# Fitting a minibinder to a bacterial nuclear transport factor 2 family protein

A methionine on a target helix lies at the heart of this site, within reach of two binder helices. Around it are more methionines, several alanines, a valine and prolines. The target is a bacterial protein of the nuclear transport factor 2 family, and the binder is a helical minibinder of 86 residues.

Target sequence: MSDLRATQERHAQDVVTGNVAGLMGDFTPNAMAKVMALAANPIRATSFEIKDLGNNEVEISYIGDTTRVVWSKWVENGGKWQIDDVKEVTAS

Starting binder sequence: SNHPPPLFVEKSKEFVELMAEAVEDGDEKAQRDWLKAVEDMIEETKERPAMRRLAKQIYRAFKRYVDGEIDGETVIREMREIVNAQ

A model of the two together, with the target as the first chain:
């Protein structure tokens, strides 16, 4: 059983470094359409912060020239945590 | 633009490989899940014509496979050709 927070931090670090190889493996089919739609406006960040919302939901703030906030809902599949829903939210 | 964003093309190639894995494994449940995912992608990209066209091409090929009109080797080759032509 993998650790949820550790998986979320590895995922966010991969986004920040631009390490796209295998990144799609972090998403279930349910989330895939929304993550593909986000590719129209790639995230460009140098750091991230994770806010735990409970219920296996987080907001990840990707911090660069601007801050972009992405909400995600995580599920465990076969001992592996994956994003089952995702959307960009407006940062205030 | 007439071309999908480069990142969308790159991720579509990875997406096609996940679909191909479901075909090679004979995993019918995964195949239906992926068909729904690409169908949803058509709706999610409807404001982006180039992205939507690519999604529709992938959907049409995969649906023909799921409907039994073409075999797994054929659909994998066709989907790869679609994303590599971008």
């Amino acid at each position: 059983m993998s650790d949820l927070r550790a998986t979320q931090e590895r995922h966010a670090q991969d986004v920040v470094t631009g390490n796209v190889a295998g990144l799609m493996g972090d998403f279930t089919p349910n989330a895939m359409a929304k993550v593909m739609a986000l590719a129209a406006n790639p995230i460009r960040a140098t750091s991230f912060e994770i806010k735990d919302l409970g219920n296996n939901e987080v907001e990840i703030s990707y911090i660069g020239d601007t801050t972009r906030v992405v909400w995600s809902k995580w599920v465990e599949n076969g001992g592996k945590w994956q994003i089952d829903d995702v959307k960009e939210v407006t940062a205030s | 633009s007439n071309h999908p964003p480069p990142l969308f093309v790159e991720k579509s190639k990875e997406f096609v490989e996940l679909m191909a894995e479901a075909v090679e494994d004979g995993d019918e449940k995964a195949q239906r899940d992926w068909l729904k995912a690409v169908e949803d992608m058509i709706e999610e990209t409807k404001e982006r014509p180039a992205m939507r066209r690519l999604a529709k091409q992938i959907y049409r090929a995969f649906k023909r496979y799921v409907d039994g009109e073409i075999d797994g080797e054929t659909v994998i080759r066709e989907m790869r050709e679609i994303v590599n032509a971008q």

Every structure and binding outcome here is computed, with no measurement behind it. Each round makes replacements in the best binder so far, the incumbent, and compares the variant with it.

## Round 1: R48M

Does R48M leave predicted binding unchanged?

Prediction: Yes, essentially unchanged.

The binder's Arg48 sits in a loop and grazes target Ala40. Methionine removes the positive charge and also reaches target Ala37, but both contacts are faint, probably too faint to matter. The starting design remains the incumbent.

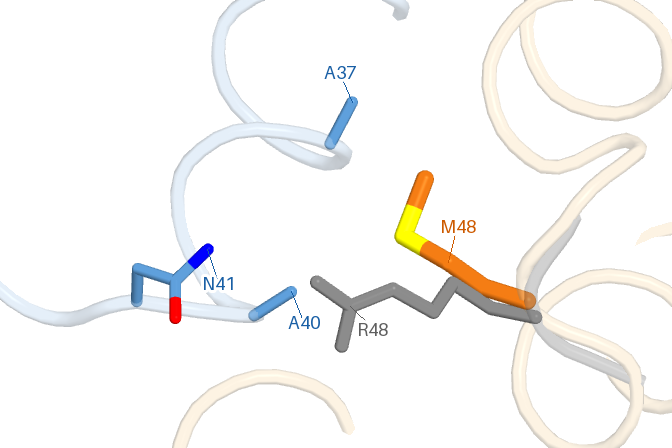
R48M, with the old side chain in gray, the new one in orange, and target Ala37, Ala40 and Asn41 in blue. The close-ups each come from a single predicted structure, whose polar contacts are dashed; the text goes by what most predictions agree on, which may be fewer bonds.

## Round 2: M41Y

True or false: relative to the incumbent, M41Y would favor binding.

Prediction: False; it is expected to disfavor binding strongly.

Met41, on the binder's second helix, rests against target Ala33 and Met36. With tyrosine there, the binder cannot be placed reliably on the target. A flexible chain may fit where a rigid ring with a polar tip cannot. Methionine stays.

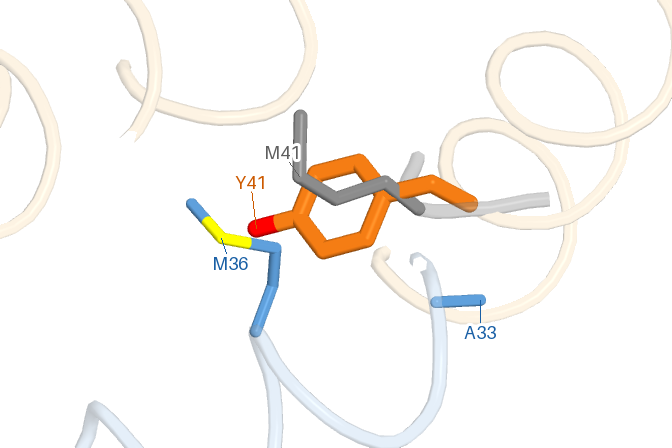
M41Y beside target Ala33 and Met36.

## Round 3: S12V

If we swap in S12V, does the binder hold onto the target any differently?

Prediction: Not really; the modelled hold is much as before.

Ser12, on the binder's first helix, only brushes target Met36. Valine makes a fuller nonpolar contact with it, and binder Glu14 now meets target Ala21. The added contacts bring no clear benefit, so the replacement is left behind.

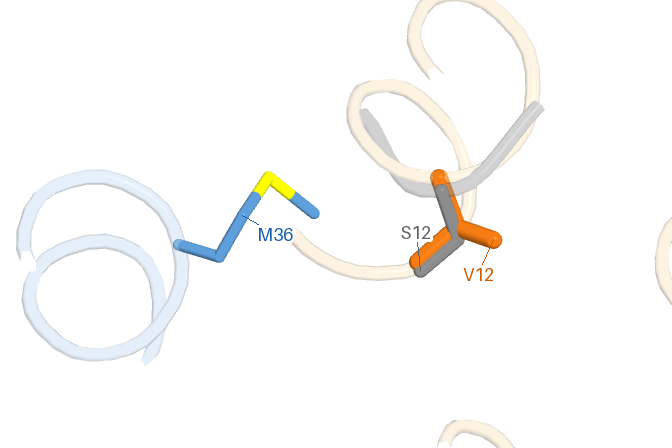
S12V next to target Met36.

## Round 4: L18T/R48M

Is L18T/R48M harmful or helpful to predicted binding?

Prediction: Harmful, apparently.

The binder's Leu18, on the first helix, lightly touches target Met24 and Met32, whereas the shorter, more polar threonine keeps no lasting contact. Binder Met48 again skims target Ala37 and Ala40. Since R48M alone is about neutral, L18T is the likely cause. Neither is kept.

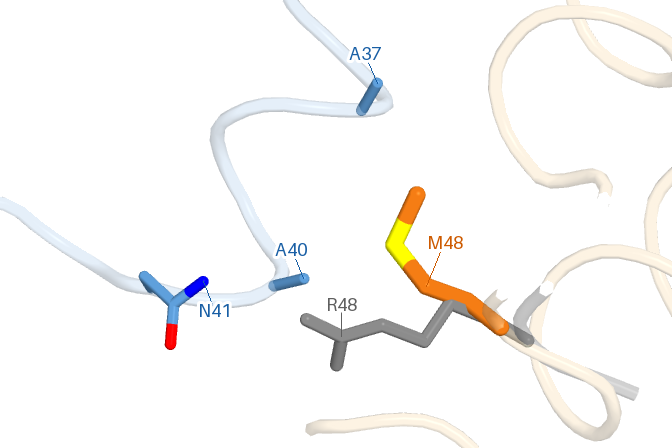
The R48M replacement with target Ala37, Ala40 and Asn41.

## Round 5: E10F

Does the E10F variant retain less affinity for the target than the incumbent?

Prediction: Yes, it is computed to retain far less.

Glu10, on the binder's first helix, lies against target Val20. Phenylalanine might seem a natural partner for valine, yet the variant has no dependable bound arrangement. The ring may be too bulky or the charge may be useful, but there are no new contacts to judge by. Glutamate stays.

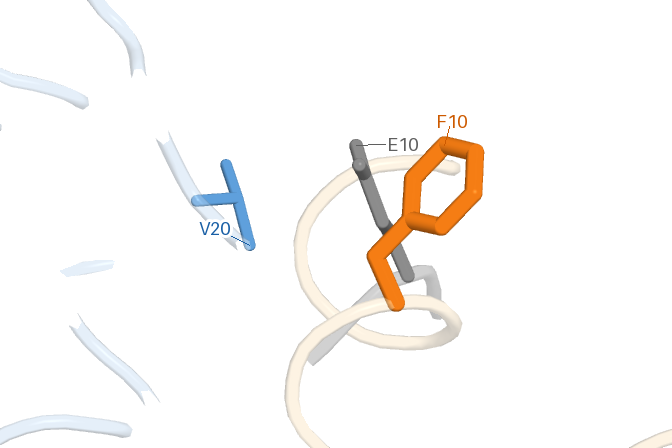
E10F alongside target Val20.

## Round 6: F15R

Does F15R leave binding unchanged?

Prediction: No, expected binding drops sharply.

The binder's Phe15 extends from the first helix onto target Met32. With arginine, no convincing complex forms in the model. A charged group is costly to bury against a methionine without an opposite charge nearby, which plausibly explains the loss. The incumbent stands.

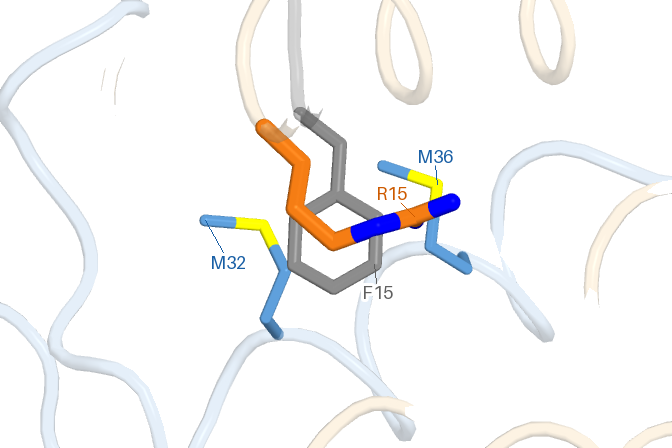
F15R near target Met32 and Met36.

## Round 7: L7F

True or false: relative to the incumbent, L7F would favor binding.

Prediction: True, and the computed gain is large.

Leu7, early in the binder's first helix, contacts target Ala39 and Pro42. Phenylalanine keeps both and extends to target Val20, so the broader ring seems to span this nonpolar patch better. Elsewhere, binder Lys11 gains a hydrogen bond to the backbone of target Val20, and binder Leu18 settles against target Met24. The L7F variant becomes the incumbent.

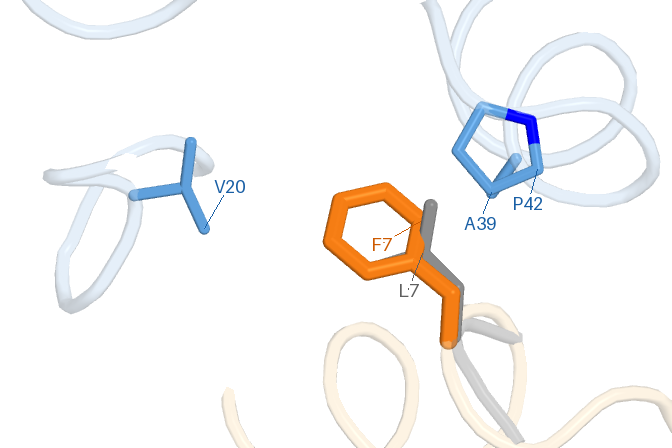
L7F among target Val20, Ala39 and Pro42.

## Round 8: E14W

If we swap in E14W, does the binder hold on any differently?

Prediction: Yes, its modelled hold weakens.

In the incumbent's first helix, Glu14 leans on target Met24 and hydrogen-bonds to the backbone of target Gly22 and Met24. Tryptophan gives up those bonds and spreads over target Val20, Ala21, Leu23 and Met24. Meanwhile, binder Phe7 loses target Val20, and binder Lys11 loses both its hydrogen bond to that residue and its contact with target Met24. The big ring appears to gain surface at its neighbors' expense, and it is not kept.

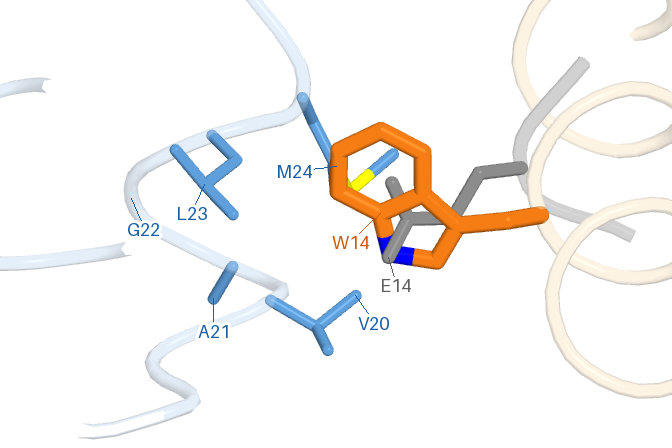
E14W with the target stretch from Val20 to Met24.

## Round 9: F8P/D40P

Is F8P/D40P harmful or helpful to predicted binding?

Prediction: Very harmful, apparently.

Binder Phe8, on the first helix, presses on target Met36, while binder Asp40, on the second, just reaches target Ala33. The double variant cannot be docked with confidence. Proline lacks the backbone hydrogen that a helix uses for bonding, so either helix may be disturbed, and an aromatic contact is removed too. The blame cannot be divided, and both replacements are dropped.

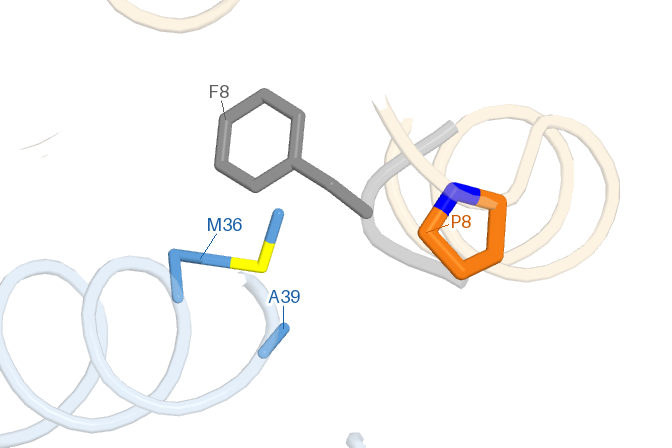
F8P by target Met36 and Ala39, with the variant laid onto the earlier design's pose.

## Round 10: P5Y

Does the P5Y variant retain less affinity than the incumbent?

Prediction: Yes, its expected affinity is much lower.

Pro5, in the loop before the binder's first helix, grazes target Ala40. Tyrosine makes no stable contact, although binder Pro4 now rests on that alanine. So small a shift does not explain so large a loss; perhaps proline's rigidity helps shape the loop. The incumbent is unchanged.

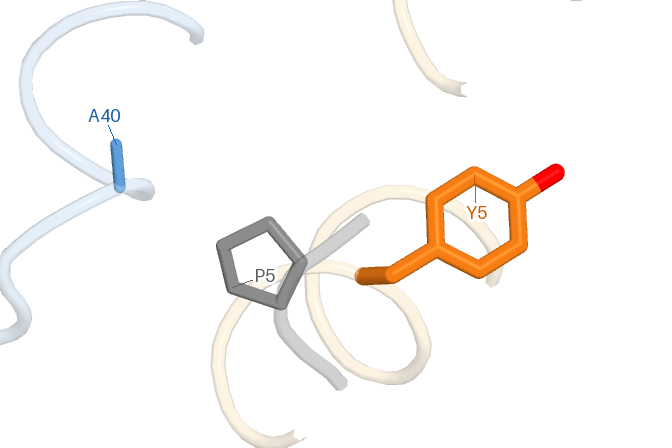
P5Y and target Ala40.

## Round 11: F8W/M51F

Does F8W/M51F leave predicted binding unchanged?

Prediction: Yes, more or less.

At binder position 8, tryptophan keeps phenylalanine's contact with target Met36, hydrogen-bonds to that residue's backbone and adds target Ala39. On the binder's third helix, Phe51 sits on target Ala40, as Met51 does. Binder Phe15 also gains target Met36, and binder Met41 gains target Met32. The larger side chains seem tolerated as a pair, but with no net advantage they are not carried forward.

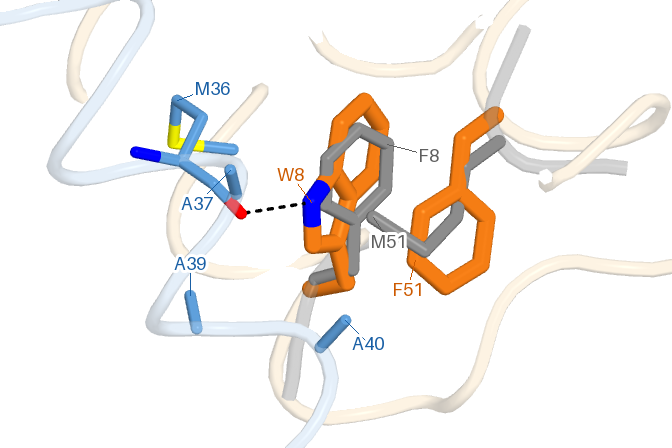
F8W/M51F with target Met36, Ala37, Ala39 and Ala40.

## Round 12: P5W

True or false: relative to the incumbent, P5W would favor binding.

Prediction: False; computed binding is far weaker.

Binder Pro5 has only its glancing contact with target Ala40 to lose, yet tryptophan leaves the binder's placement uncertain. Both aromatic replacements here fare badly, which could reflect a need for proline or an intolerance of bulk. Proline stays.

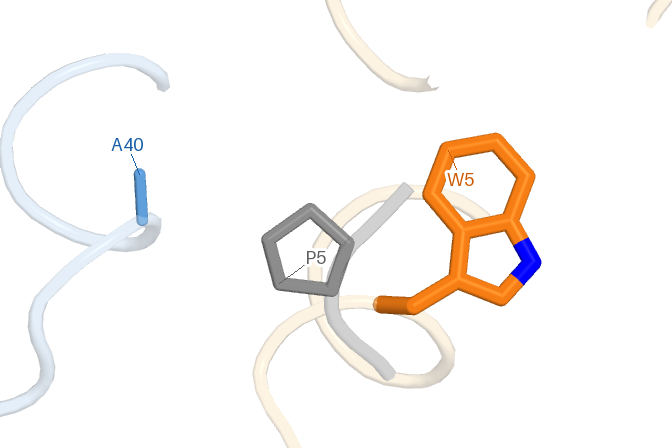
P5W shown with target Ala40.

## Round 13: M41S

If we swap in M41S, does the binder hold onto the target any differently?

Prediction: Yes, it is expected to lose much of its hold.

Serine is probably too short and polar to cover target Ala33 and Met36 as binder Met41 does, and no trustworthy complex emerges. Taken with the tyrosine result, this suggests that the position needs both nonpolar reach and a suitable shape. Methionine is retained.

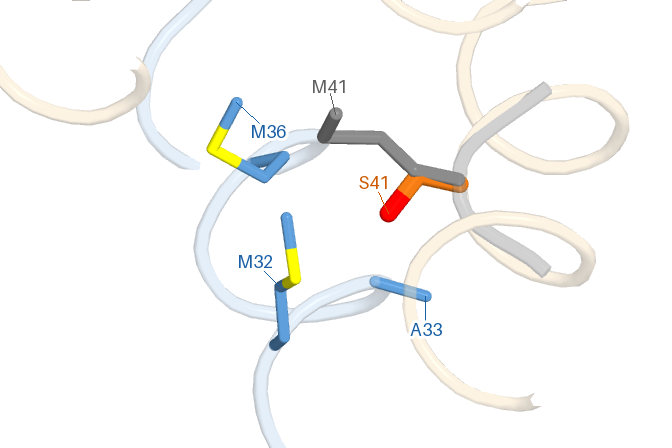
M41S facing target Met32, Ala33 and Met36.

## Round 14: S12Q/R48Y

Is S12Q/R48Y harmful or helpful to predicted binding?

Prediction: Neither, apparently.

Binder Gln12 lies against target Met36, which serine hardly reaches. Binder Tyr48 keeps the contact that arginine has with target Ala40 in this incumbent and adds a hydrogen bond to target Asn41. The binder's Glu14 and Thr45 pick up target Ala21 and Ala37 respectively, while the binder's own Ala37 leaves target Pro29. Gains and losses may cancel, and the incumbent stands.

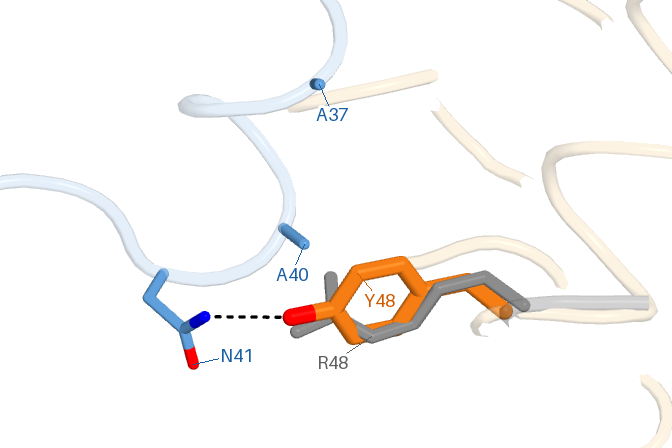
R48Y near target Ala37, Ala40 and Asn41.

## Round 15: E14S

Does the E14S variant retain less affinity than the incumbent?

Prediction: No, it is modelled to have more.

At binder position 14, serine still touches target Met24 but lacks glutamate's hydrogen bonds to the target backbone. Binder Lys11 also loses its bond to target Val20. In exchange, binder Glu10 meets target Val20 and binder Phe15 meets target Met36. A small side chain may let the helix seat more comfortably, which would also fit tryptophan's poor showing. E14S joins L7F in the new incumbent.

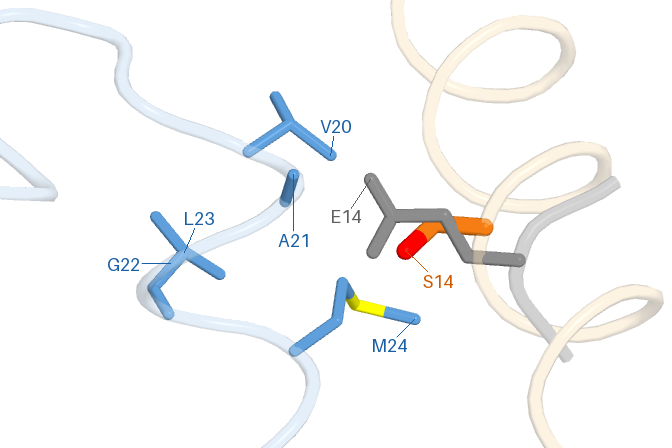
E14S beside target residues Val20 through Met24.

## Round 16: L18F/A37T

Does L18F/A37T leave binding unchanged?

Prediction: No, computed binding falls steeply.

Binder Leu18 rests on target Met24, and binder Ala37, on the second helix, on target Pro29. With both enlarged, the binder finds no well-defined position. Either could crowd the interface, and threonine also suits a helix less well than alanine, but neither replacement is tested alone. Both are discarded.

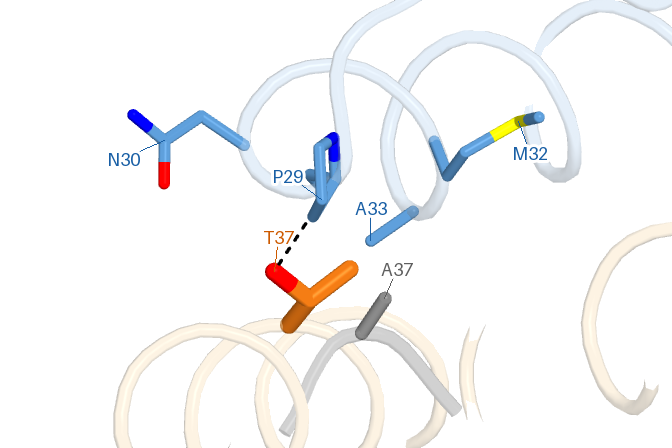
The binder's A37T with target Pro29, Asn30, Met32 and Ala33.

## Round 17: K11M/F15L

True or false: relative to the incumbent, K11M/F15L would favor binding.

Prediction: True; expected binding improves.

Lys11, on the binder's first helix, lies against target Met24 and Met36. Methionine keeps both and adds target Val35 and Ala39. Binder Leu15 retains target Met32 but gives up phenylalanine's contact with target Met36. An uncharged chain at position 11 plausibly suits these nonpolar surroundings, although the credit belongs to the pair. Both replacements enter the incumbent.

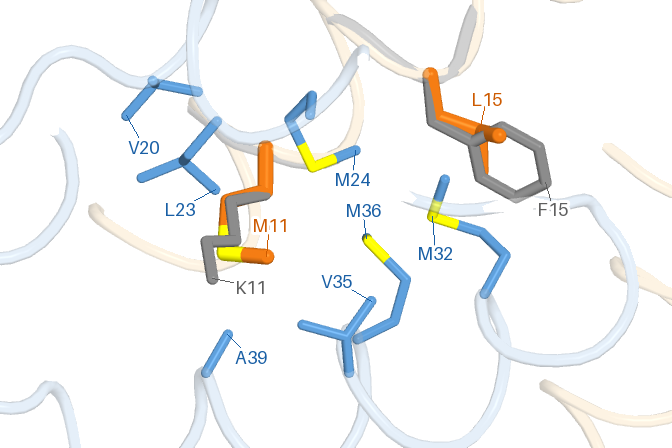
K11M/F15L amid target residues including Met24, Met32, Val35, Met36 and Ala39.

## Round 18: F7L/F8S

If we swap in F7L/F8S, does the binder hold on any differently?

Prediction: Yes, its computed hold loosens.

Binder Phe7 spans target Val20, Ala39 and Pro42, of which leucine keeps only the proline. Binder Phe8 covers target Met36 and Ala39, whereas serine merely brushes the methionine. Binder Met11 gains target Val20, and binder Met51 shifts from target Ala40 to Met36, apparently without making up for the rings. Round 7 suggests that F7L contributes to the loss, but the share of F8S is unknown. Neither is kept.

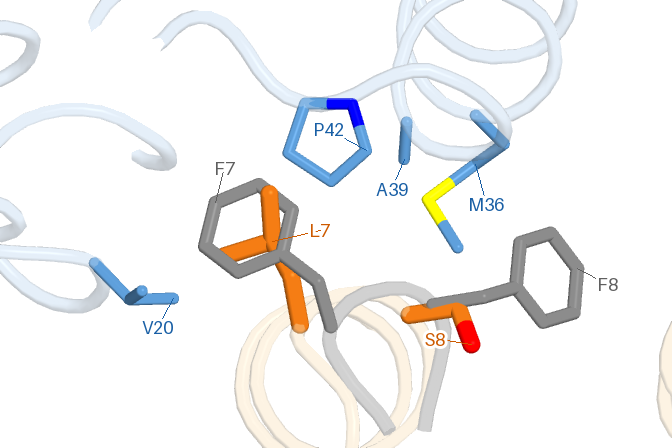
F7L/F8S with target Val20, Met36, Ala39 and Pro42.

## What this target wants from a binder

The best design of the series carries L7F/K11M/E14S/F15L. It is predicted to bind far better than the starting design, and its interface is modelled with confidence.

Final binder sequence: SNHPPPFFVEMSKSLVELMAEAVEDGDEKAQRDWLKAVEDMIEETKERPAMRRLAKQIYRAFKRYVDGEIDGETVIREMREIVNAQ

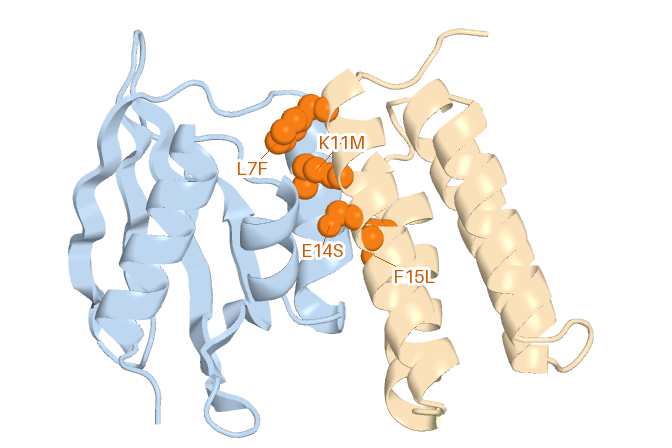
The whole final complex, with the target in pale blue, the binder in pale orange and the side chains that differ from the start as orange spheres.

The predictions favor well-fitted nonpolar side chains over the target's Met24, Met32 and Met36 and their neighbors. On the binder's first helix, that means Phe7 bridging target Val20, Ala39 and Pro42, an aromatic residue at position 8 against target Met36, and Met11 together with Leu15. A small serine is preferred at binder position 14, with Glu10 and Leu18 retained.

On the binder's second helix, the predictions favor Met41 against target Ala33 and Met36. Binder Asp33, Trp34 and Ala37 surround target Pro29, while binder Glu44 meets target Ala33 and the third helix's Met51 meets target Ala40, though none of these five is varied alone.

In the binder, the predictions argue against arginine at 15, phenylalanine at 10, tryptophan at 14, tyrosine or serine at 41, aromatic replacements for Pro5 and probably threonine at 18. They also disfavor the pairs F8P/D40P, L18F/A37T and F7L/F8S. Extra contacts from positions 12 and 48 bring little, so on this target the fit of a side chain appears to count for more than how much it touches.